# Side-chain changes in a minibinder against an actinomycete carrier domain

The site on this target, a carrier domain-containing protein from Actinomycetes, posed a problem of mixed chemistry. Greasy and aromatic side chains lay beside several acidic ones, so a binder had to cover nonpolar surface without stranding charges away from water. The starting point was a helical minibinder of 66 residues.

Target sequence: MDTRFTSRSPEISPREVSVVAQAWDDRFEKVLREAVPALPADTPLLPDLQLIAAGLDSVGIVKLMMRLEQEYRTEFAFELLNFQIFSTPATLWDAVSGALARTGTAGTDA

Starting binder sequence: SREEIRELIKEFAAEYRGSDLDEEFVELVLQLYIRFRERNKGKSDREILERIFKFLEEIEEEMEAQ

Co-folded model of the target and the binder:
Amino acid sequence: MDTRFTSRSPEISPREVSVVAQAWDDRFEKVLREAVPALPADTPLLPDLQLIAAGLDSVGIVKLMMRLEQEYRTEFAFELLNFQIFSTPATLWDAVSGALARTGTAGTDA
Amino acid sequence: SREEIRELIKEFAAEYRGSDLDEEFVELVLQLYIRFRERNKGKSDREILERIFKFLEEIEEEMEAQ
Repeated sequence: MDTRFTSRSPEISPREVSVVAQAWDDRFEKVLREAVPALPADTPLLPDLQLIAAGLDSVGIVKLMMRLEQEYRTEFAFELLNFQIFSTPATLWDAVSGALARTGTAGTDA
Repeated sequence: SREEIRELIKEFAAEYRGSDLDEEFVELVLQLYIRFRERNKGKSDREILERIFKFLEEIEEEMEAQ
């Protein structure tokens, strides 16, 4: 009889679960970094980064909004024209996610 | 009446920030106006523009406060 019945095979790895505080995708990061060029490329896009302090201005916010609508093929609601949605990456992604949920489009190519 | 809306945009911007307008900014605001007008039935042109410029003013106030 075998006396070695300890030592189990490795369990499944949650490696595919990245340590990301937010669930936004690469398109969101690309578009947002273009709107805030002062952000260092090697610094993670922090969920609570104060975007206006980082260099986002009123022209940049308008361009950013229109770029996000184009990239995600969605539309922001009129009430989302609030300054608060552009305060941080987290608040902006919440607005984008809400718009995507209403349209049911997940950035699929045609 | 797109020309009339552009002139209205310029009048709103002058009241809020004086003479810091250029054609690119006016075009950006016009594109926002068109999008929100189509989605906001029952809102007047002035209501939509007032909301847009209030939004821009809040951003500028935050920038001044740092």

All structures and outcomes here were computed, with each verdict coming from a model of the complex rather than an assay.

In the starting model, the binder's helix 2 lay along target V59, V62, M65 and M66, with binder R35 and R39 forming salt bridges to target E69. Helix 3 covered target I52, I61, F78 and F83. Each variant was made from and compared with the baseline, the best design up to that point, and its changes were kept only if predicted affinity rose.

## R to H at position 51 and E to A at position 62

Predicted affinity was essentially unchanged. Both positions lay in helix 3. Binder H51 rested on target F78 as the arginine had, while A62 kept target F83 but no longer reached target I52. Neither original charge appeared essential at this stage.

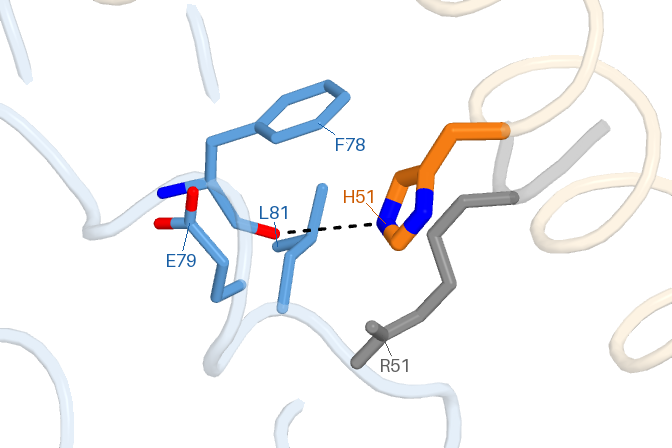
R to H at position 51 near target F78, E79 and L81, with the old side chain gray, the new one orange and target residues blue. Throughout, dashed lines are the polar contacts of just the one model drawn; the discussion ignores those that don't recur across predictions.

## M to V at position 63

This variant was expected to be a stronger binder and became the baseline. Near the end of helix 3, methionine had touched target I52 and D57, whereas valine touched only I52. Binder E24 also gained a salt bridge to target K63. A compact, less flexible side chain may have been easier to seat here.

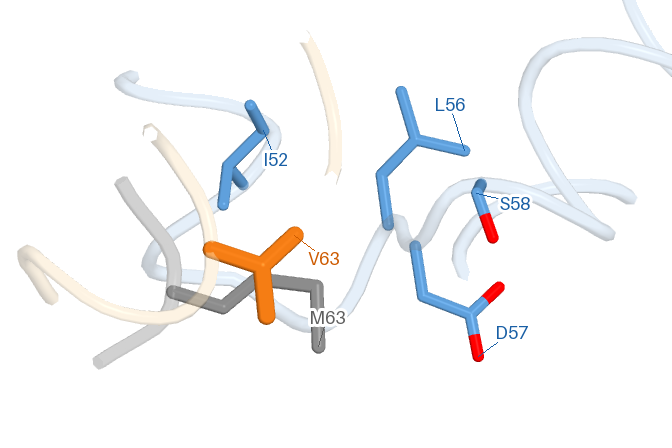
M to V at position 63, with target I52, L56, D57 and S58.

## Q to E at position 31

The change made no appreciable difference to predicted affinity. Both side chains lay against target M66 from helix 2, suggesting that the contact relied on their shared carbon stem and tolerated a charged tip.

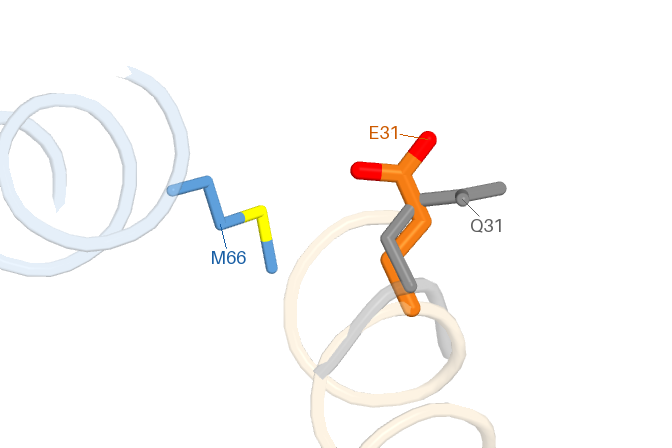
Q to E at position 31 beside target M66.

## E to P at position 24, L to K at position 28, I to L at position 48 and E to L at position 62

Predicted affinity was higher, and all four changes entered the baseline. In helix 2, P24 gave up the salt bridge to target K63, while K28 kept target V59 and V62 and hydrogen-bonded to target S58. In helix 3, L48 reached target F78, which isoleucine had not steadily touched in the preceding baseline. Binder L62 offered target I52 and F83 a nonpolar partner in place of an acid. Binder K43 also paired with target E79. Better nonpolar packing was a plausible cause, but no single change could be credited.

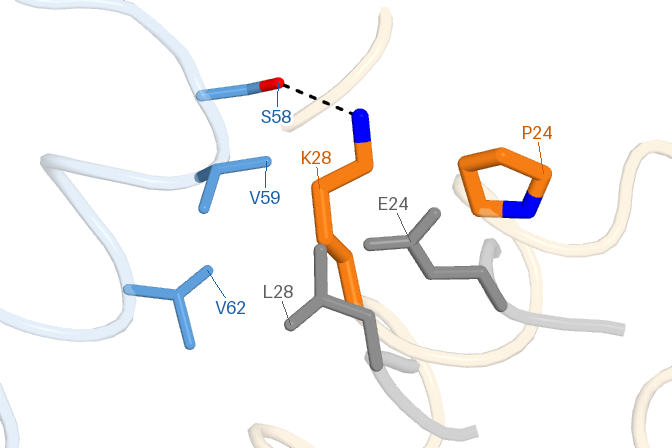
L to K at position 28 and E to P at position 24, with target S58, V59 and V62 and the old binder laid onto the new pose.

## K to M at position 43 and V to D at position 63

Predicted affinity was far lower, and the model could not place the binder reliably. The loop residue K43 had touched target F78 and paired with target E79, a salt bridge that methionine cannot form. Binder V63 had by now settled against target D57, where aspartate would bring like charges together. Either could have been responsible.

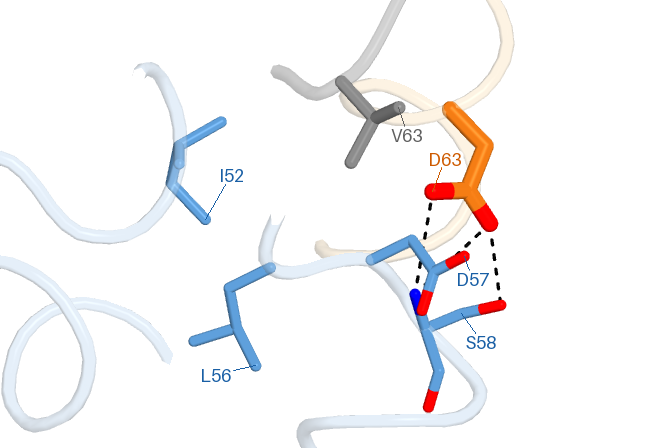
V to D at position 63, with target I52, L56, D57 and S58.

## L to I at position 48 and L to Q at position 62

A weaker binder was expected from this pair. Binder I48 still touched target F78, and Q62 still touched target I52 and F83. An amide may have suited that greasy patch less well than leucine, although the altered branching at position 48 could also have contributed.

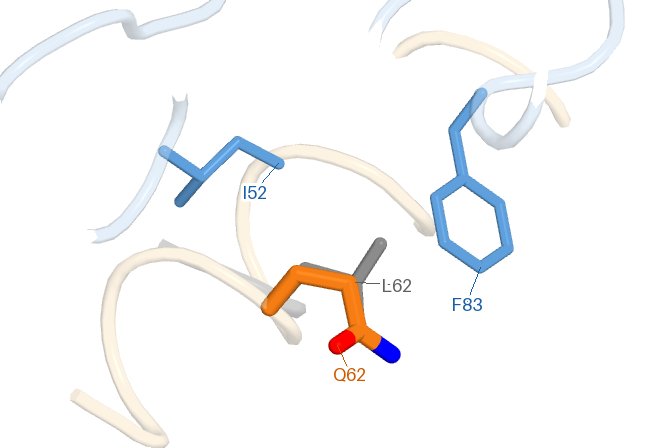
L to Q at position 62 beside target I52 and F83.

## F to L at position 36 and Q to L at position 66

Predicted affinity fell sharply, leaving no dependable pose. From helix 2, binder F36 had spanned target M65, F78 and L81, while the terminal Q66 had touched target I52 and A53. Leucine at position 36 probably filled less of that cluster than the ring, though the two changes were not separated.

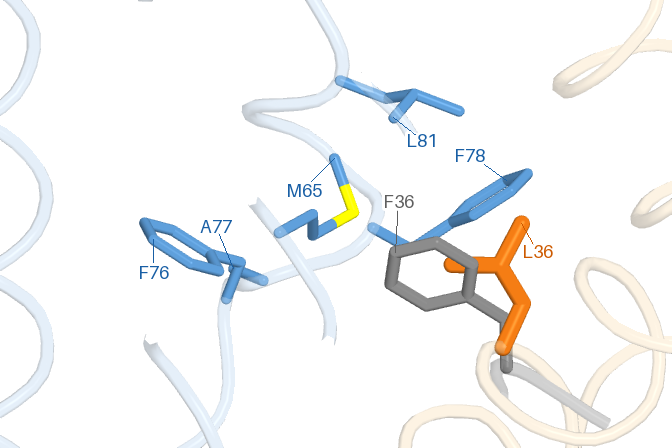
F to L at position 36, with target M65, F76, A77, F78 and L81 and the variant laid onto the earlier pose.

## L to K at position 32, L to V at position 48, R to F at position 51 and L to N at position 62

The variant was expected to be a much weaker binder, and its placement was uncertain. Binder L32 had rested on target V62 and M65, where lysine risked burying a charge. Positions 48 and 51 had both contacted target F78, and asparagine at position 62 removed a nonpolar partner of target I52 and F83. Several losses may have added up.

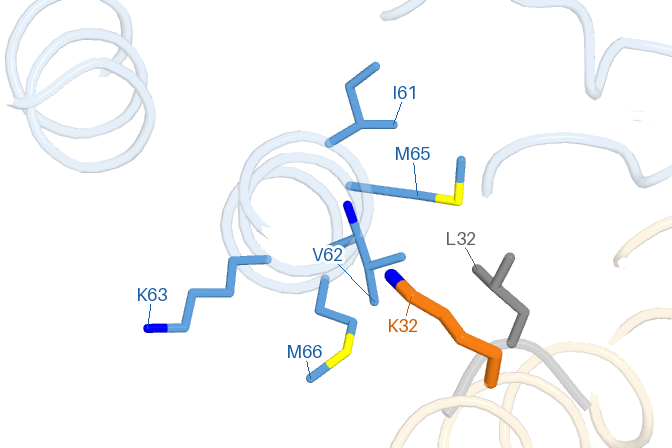
L to K at position 32, with target I61, V62, K63, M65 and M66 and the variant laid onto the earlier pose.

## P to Q at position 24 and K to L at position 28

Predicted affinity rose, making this the new baseline. Binder Q24 reached target V59, whereas proline had made no lasting contact. The restored L28 lost lysine's hydrogen bond but still covered target S58, V59 and V62, and binder R39 regained its salt bridge to target E69. Leucine plausibly suited the two valines better, though the changes shared the credit.

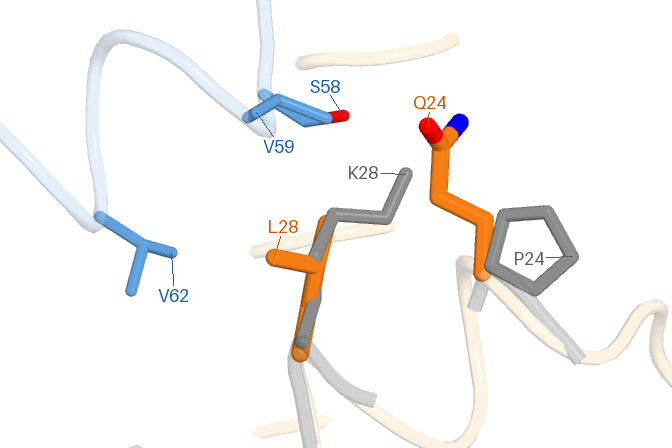
K to L at position 28 and P to Q at position 24, with target S58, V59 and V62.

## F to Q at position 36, R to Q at position 39, R to L at position 51 and I to V at position 52

Predicted affinity was much lower, and the binder shifted. Binder Q36 kept target F78 but lost M65 and L81. Binder Q39 traded salt bridges with target E69 and E75 for a hydrogen bond to E75. Leucine at position 51 lost the hydrogen bond that arginine now made to the backbone of target L81, and V52 lost a marginal contact with target F78. The damage could not be assigned to one change.

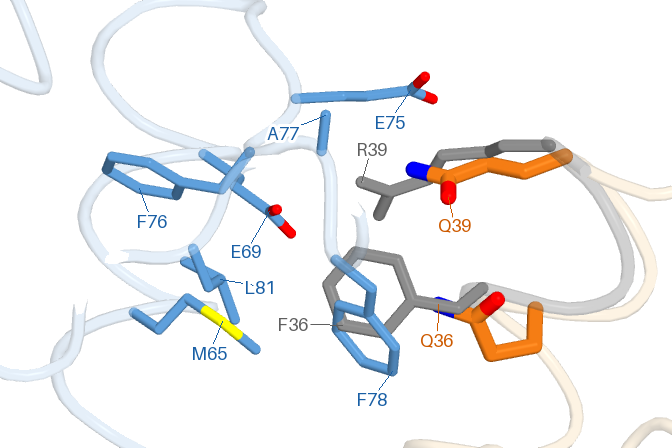
R to Q at position 39 and F to Q at position 36, with target M65, E69, E75, F76, A77, F78 and L81.

## E to W at position 47 and I to L at position 59

A far weaker binder was predicted, again in a shifted pose. Binder E47 had only grazed target F78, and tryptophan found no stable partner. Further along helix 3, L59 kept target I61 and F83 but lost S58. Isoleucine's branching may have mattered to the fit, although the bulky tryptophan was another candidate.

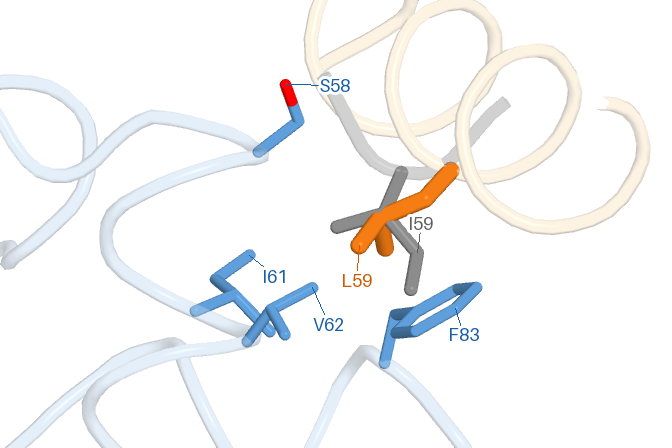
I to L at position 59, with target S58, I61, V62 and F83 and the old binder laid onto the new pose.

## Q to E at position 31 and F to Y at position 36

Predicted affinity stayed about level. Binder E31 only brushed target V62 and M66, which glutamine had contacted more fully. Binder Y36 preserved the ring's contacts with target M65, F78 and L81 and added a hydrogen bond to the backbone of target F76. The hydroxyl seemed to be accommodated, without evident net benefit.

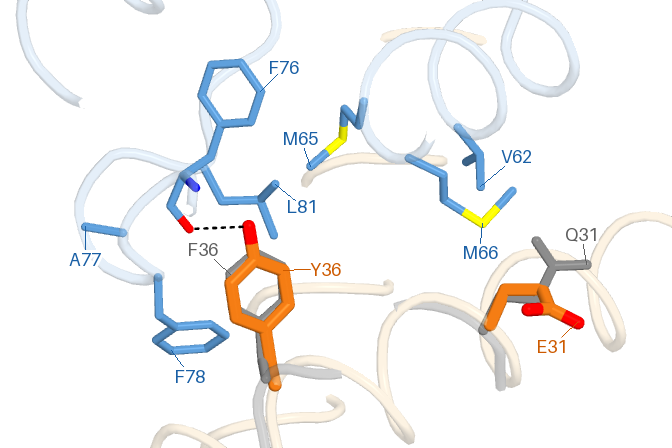
F to Y at position 36 and Q to E at position 31, with target V62, M65, M66, F76, A77, F78 and L81.

## F to W at position 36, N to S at position 40, I to L at position 52 and E to D at position 58

The modelled affinity dropped steeply. Binder W36 kept the phenylalanine's partners and hydrogen-bonded to target E69, L52 reached target L81, and D58 stayed on target F83. However, the shorter S40 in the loop lost target F78, and binder Q24 and L28 both left target V59. The larger ring may have displaced helix 2, but it was not tested alone.

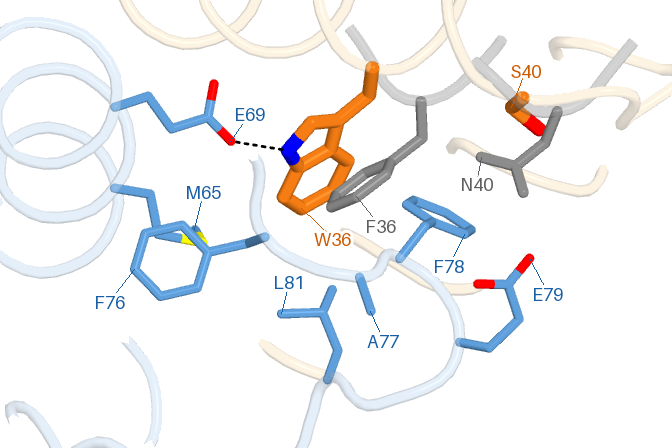
F to W at position 36 and N to S at position 40, with target M65, E69, F76, A77, F78, E79 and L81.

## I to V at position 52 and L to I at position 56

Predicted affinity was far below the baseline's. Binder I52 had just skimmed target F78, as L56 had target S58 and V62, and neither replacement held a contact. Binder Q24, L28 and K43 also lost contacts. Such small direct losses explained little, hinting at an effect on how helix 3 was seated.

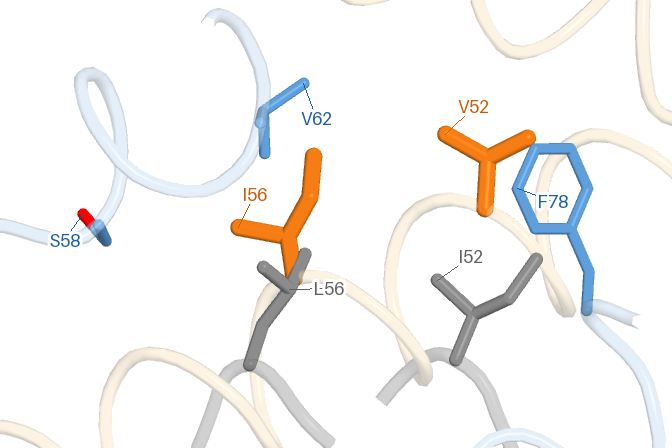
L to I at position 56 and I to V at position 52, with target S58, V62 and F78.

## L to I at position 48 and E to A at position 58

This pair was expected to give a much weaker binder. Binder I48 lost target F78, while A58 still touched target F83. The pose moved, and binder Q24 and L28 came off target V59. Leucine may have reached F78 more readily, but shortening residue 58 remained a possible cause.

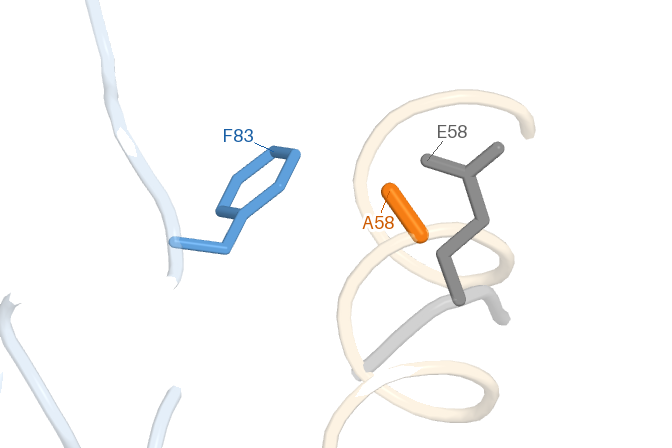
E to A at position 58, with target F83 and the old binder laid onto the new pose.

## N to A at position 40, F to V at position 55, E to R at position 60 and V to A at position 63

Predicted affinity was greatly reduced. Binder F55, in mid-helix 3, had contacted target I61, M65, L81, N82, F83 and F86, of which valine kept only L81 and N82. Binder A40 retained target F78, position 60 stayed at the fringe of target S58, and A63 lost target D57. Emptying the hydrophobic pocket was the likeliest cause, though it was not isolated.

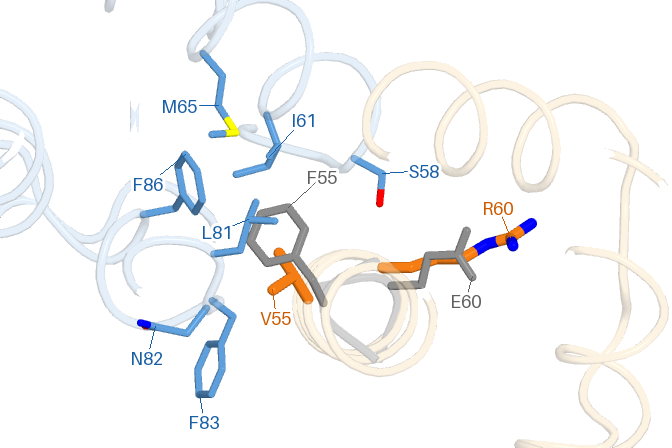
F to V at position 55 and E to R at position 60, with target S58, I61, M65, L81, N82, F83 and F86.

## F to H at position 36, K to R at position 43, L to I at position 48 and F to W at position 55

The binder moved to a different pose with far lower predicted affinity. Binder H36, R43 and I48 held no steady target contacts, although all three predecessors had touched target F78. Binder W55 kept target M65 and F83 and hydrogen-bonded to the F78 backbone, but lost I61, L81, N82 and F86. Tryptophan may have been too large for the pocket, and histidine too polar for its cluster.

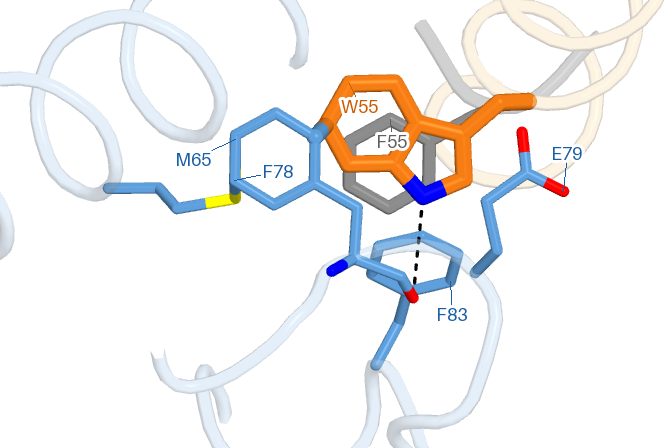
F to W at position 55, with target M65, F78, E79 and F83 and the old binder laid onto the new pose.

## L to P at position 56

This single change was expected to make a far weaker binder, and no trustworthy pose emerged. Leucine had only brushed target S58 and V62. Proline lacks the backbone NH that a helix needs, so it probably distorted helix 3 right beside binder F55.

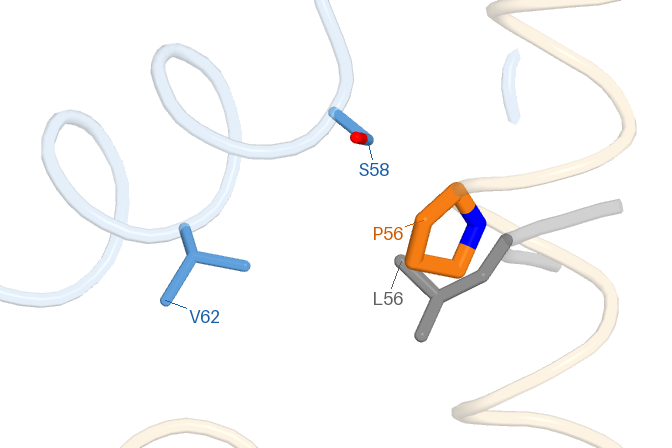
L to P at position 56 near target S58 and V62.

## I to V at position 52

Predicted affinity was much lower after removal of just one methylene group. Binder residue 52 lost its slight contact with target F78, while binder Q24, L28 and F36 lost target V59, S58 and L81, respectively. Isoleucine may have braced the binder's own helices, since its direct contact hardly explained the effect. This change alone could also have accounted for the losses in both earlier variants that carried it.

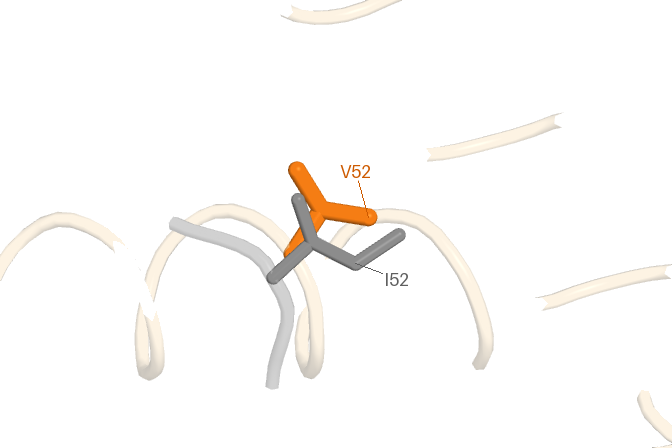
I to V at position 52, with the old binder laid onto the new pose and no target residue close enough to draw.

## What the target wanted from a binder

The best design was the baseline set by P to Q at position 24 and K to L at position 28. Its interface was confidently modelled, and its predicted affinity was far higher than at the start. The net changes were E to Q at position 24, I to L at position 48, E to L at position 62 and M to V at position 63.

Final binder sequence: SREEIRELIKEFAAEYRGSDLDEQFVELVLQLYIRFRERNKGKSDRELLERIFKFLEEIEELVEAQ

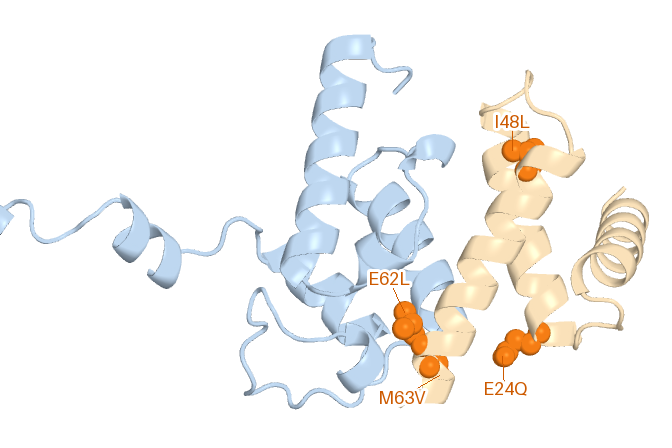
The final complex, with the target pale blue, the binder pale orange and side chains that differ from the start as orange spheres.

The predictions favored two aromatic anchors on the binder: F55 in the pocket lined by target I61, M65, L81, F83 and F86, and phenylalanine or tyrosine at position 36 against target M65, F78 and L81. Around these they favored aliphatic side chains, with binder L28 and L32 on target V62, L48 on target F78, I59 and L62 on target F83, and a compact V63. At the rim, binder Q24 met target V59, and the basic R35, R39 and K43 matched target E69, E75 and E79. Position 31 accepted glutamine or glutamate.

Variants that shrank or enlarged an anchor to valine, leucine or tryptophan, put polar groups at binder positions 32 or 62, or set an acid beside target D57 all had lower predicted affinity, though each carried other changes too. The clearest things to avoid, shown by single changes, were proline at binder position 56 and valine at position 52, both sites that scarcely touched the target and probably supported the binder's shape.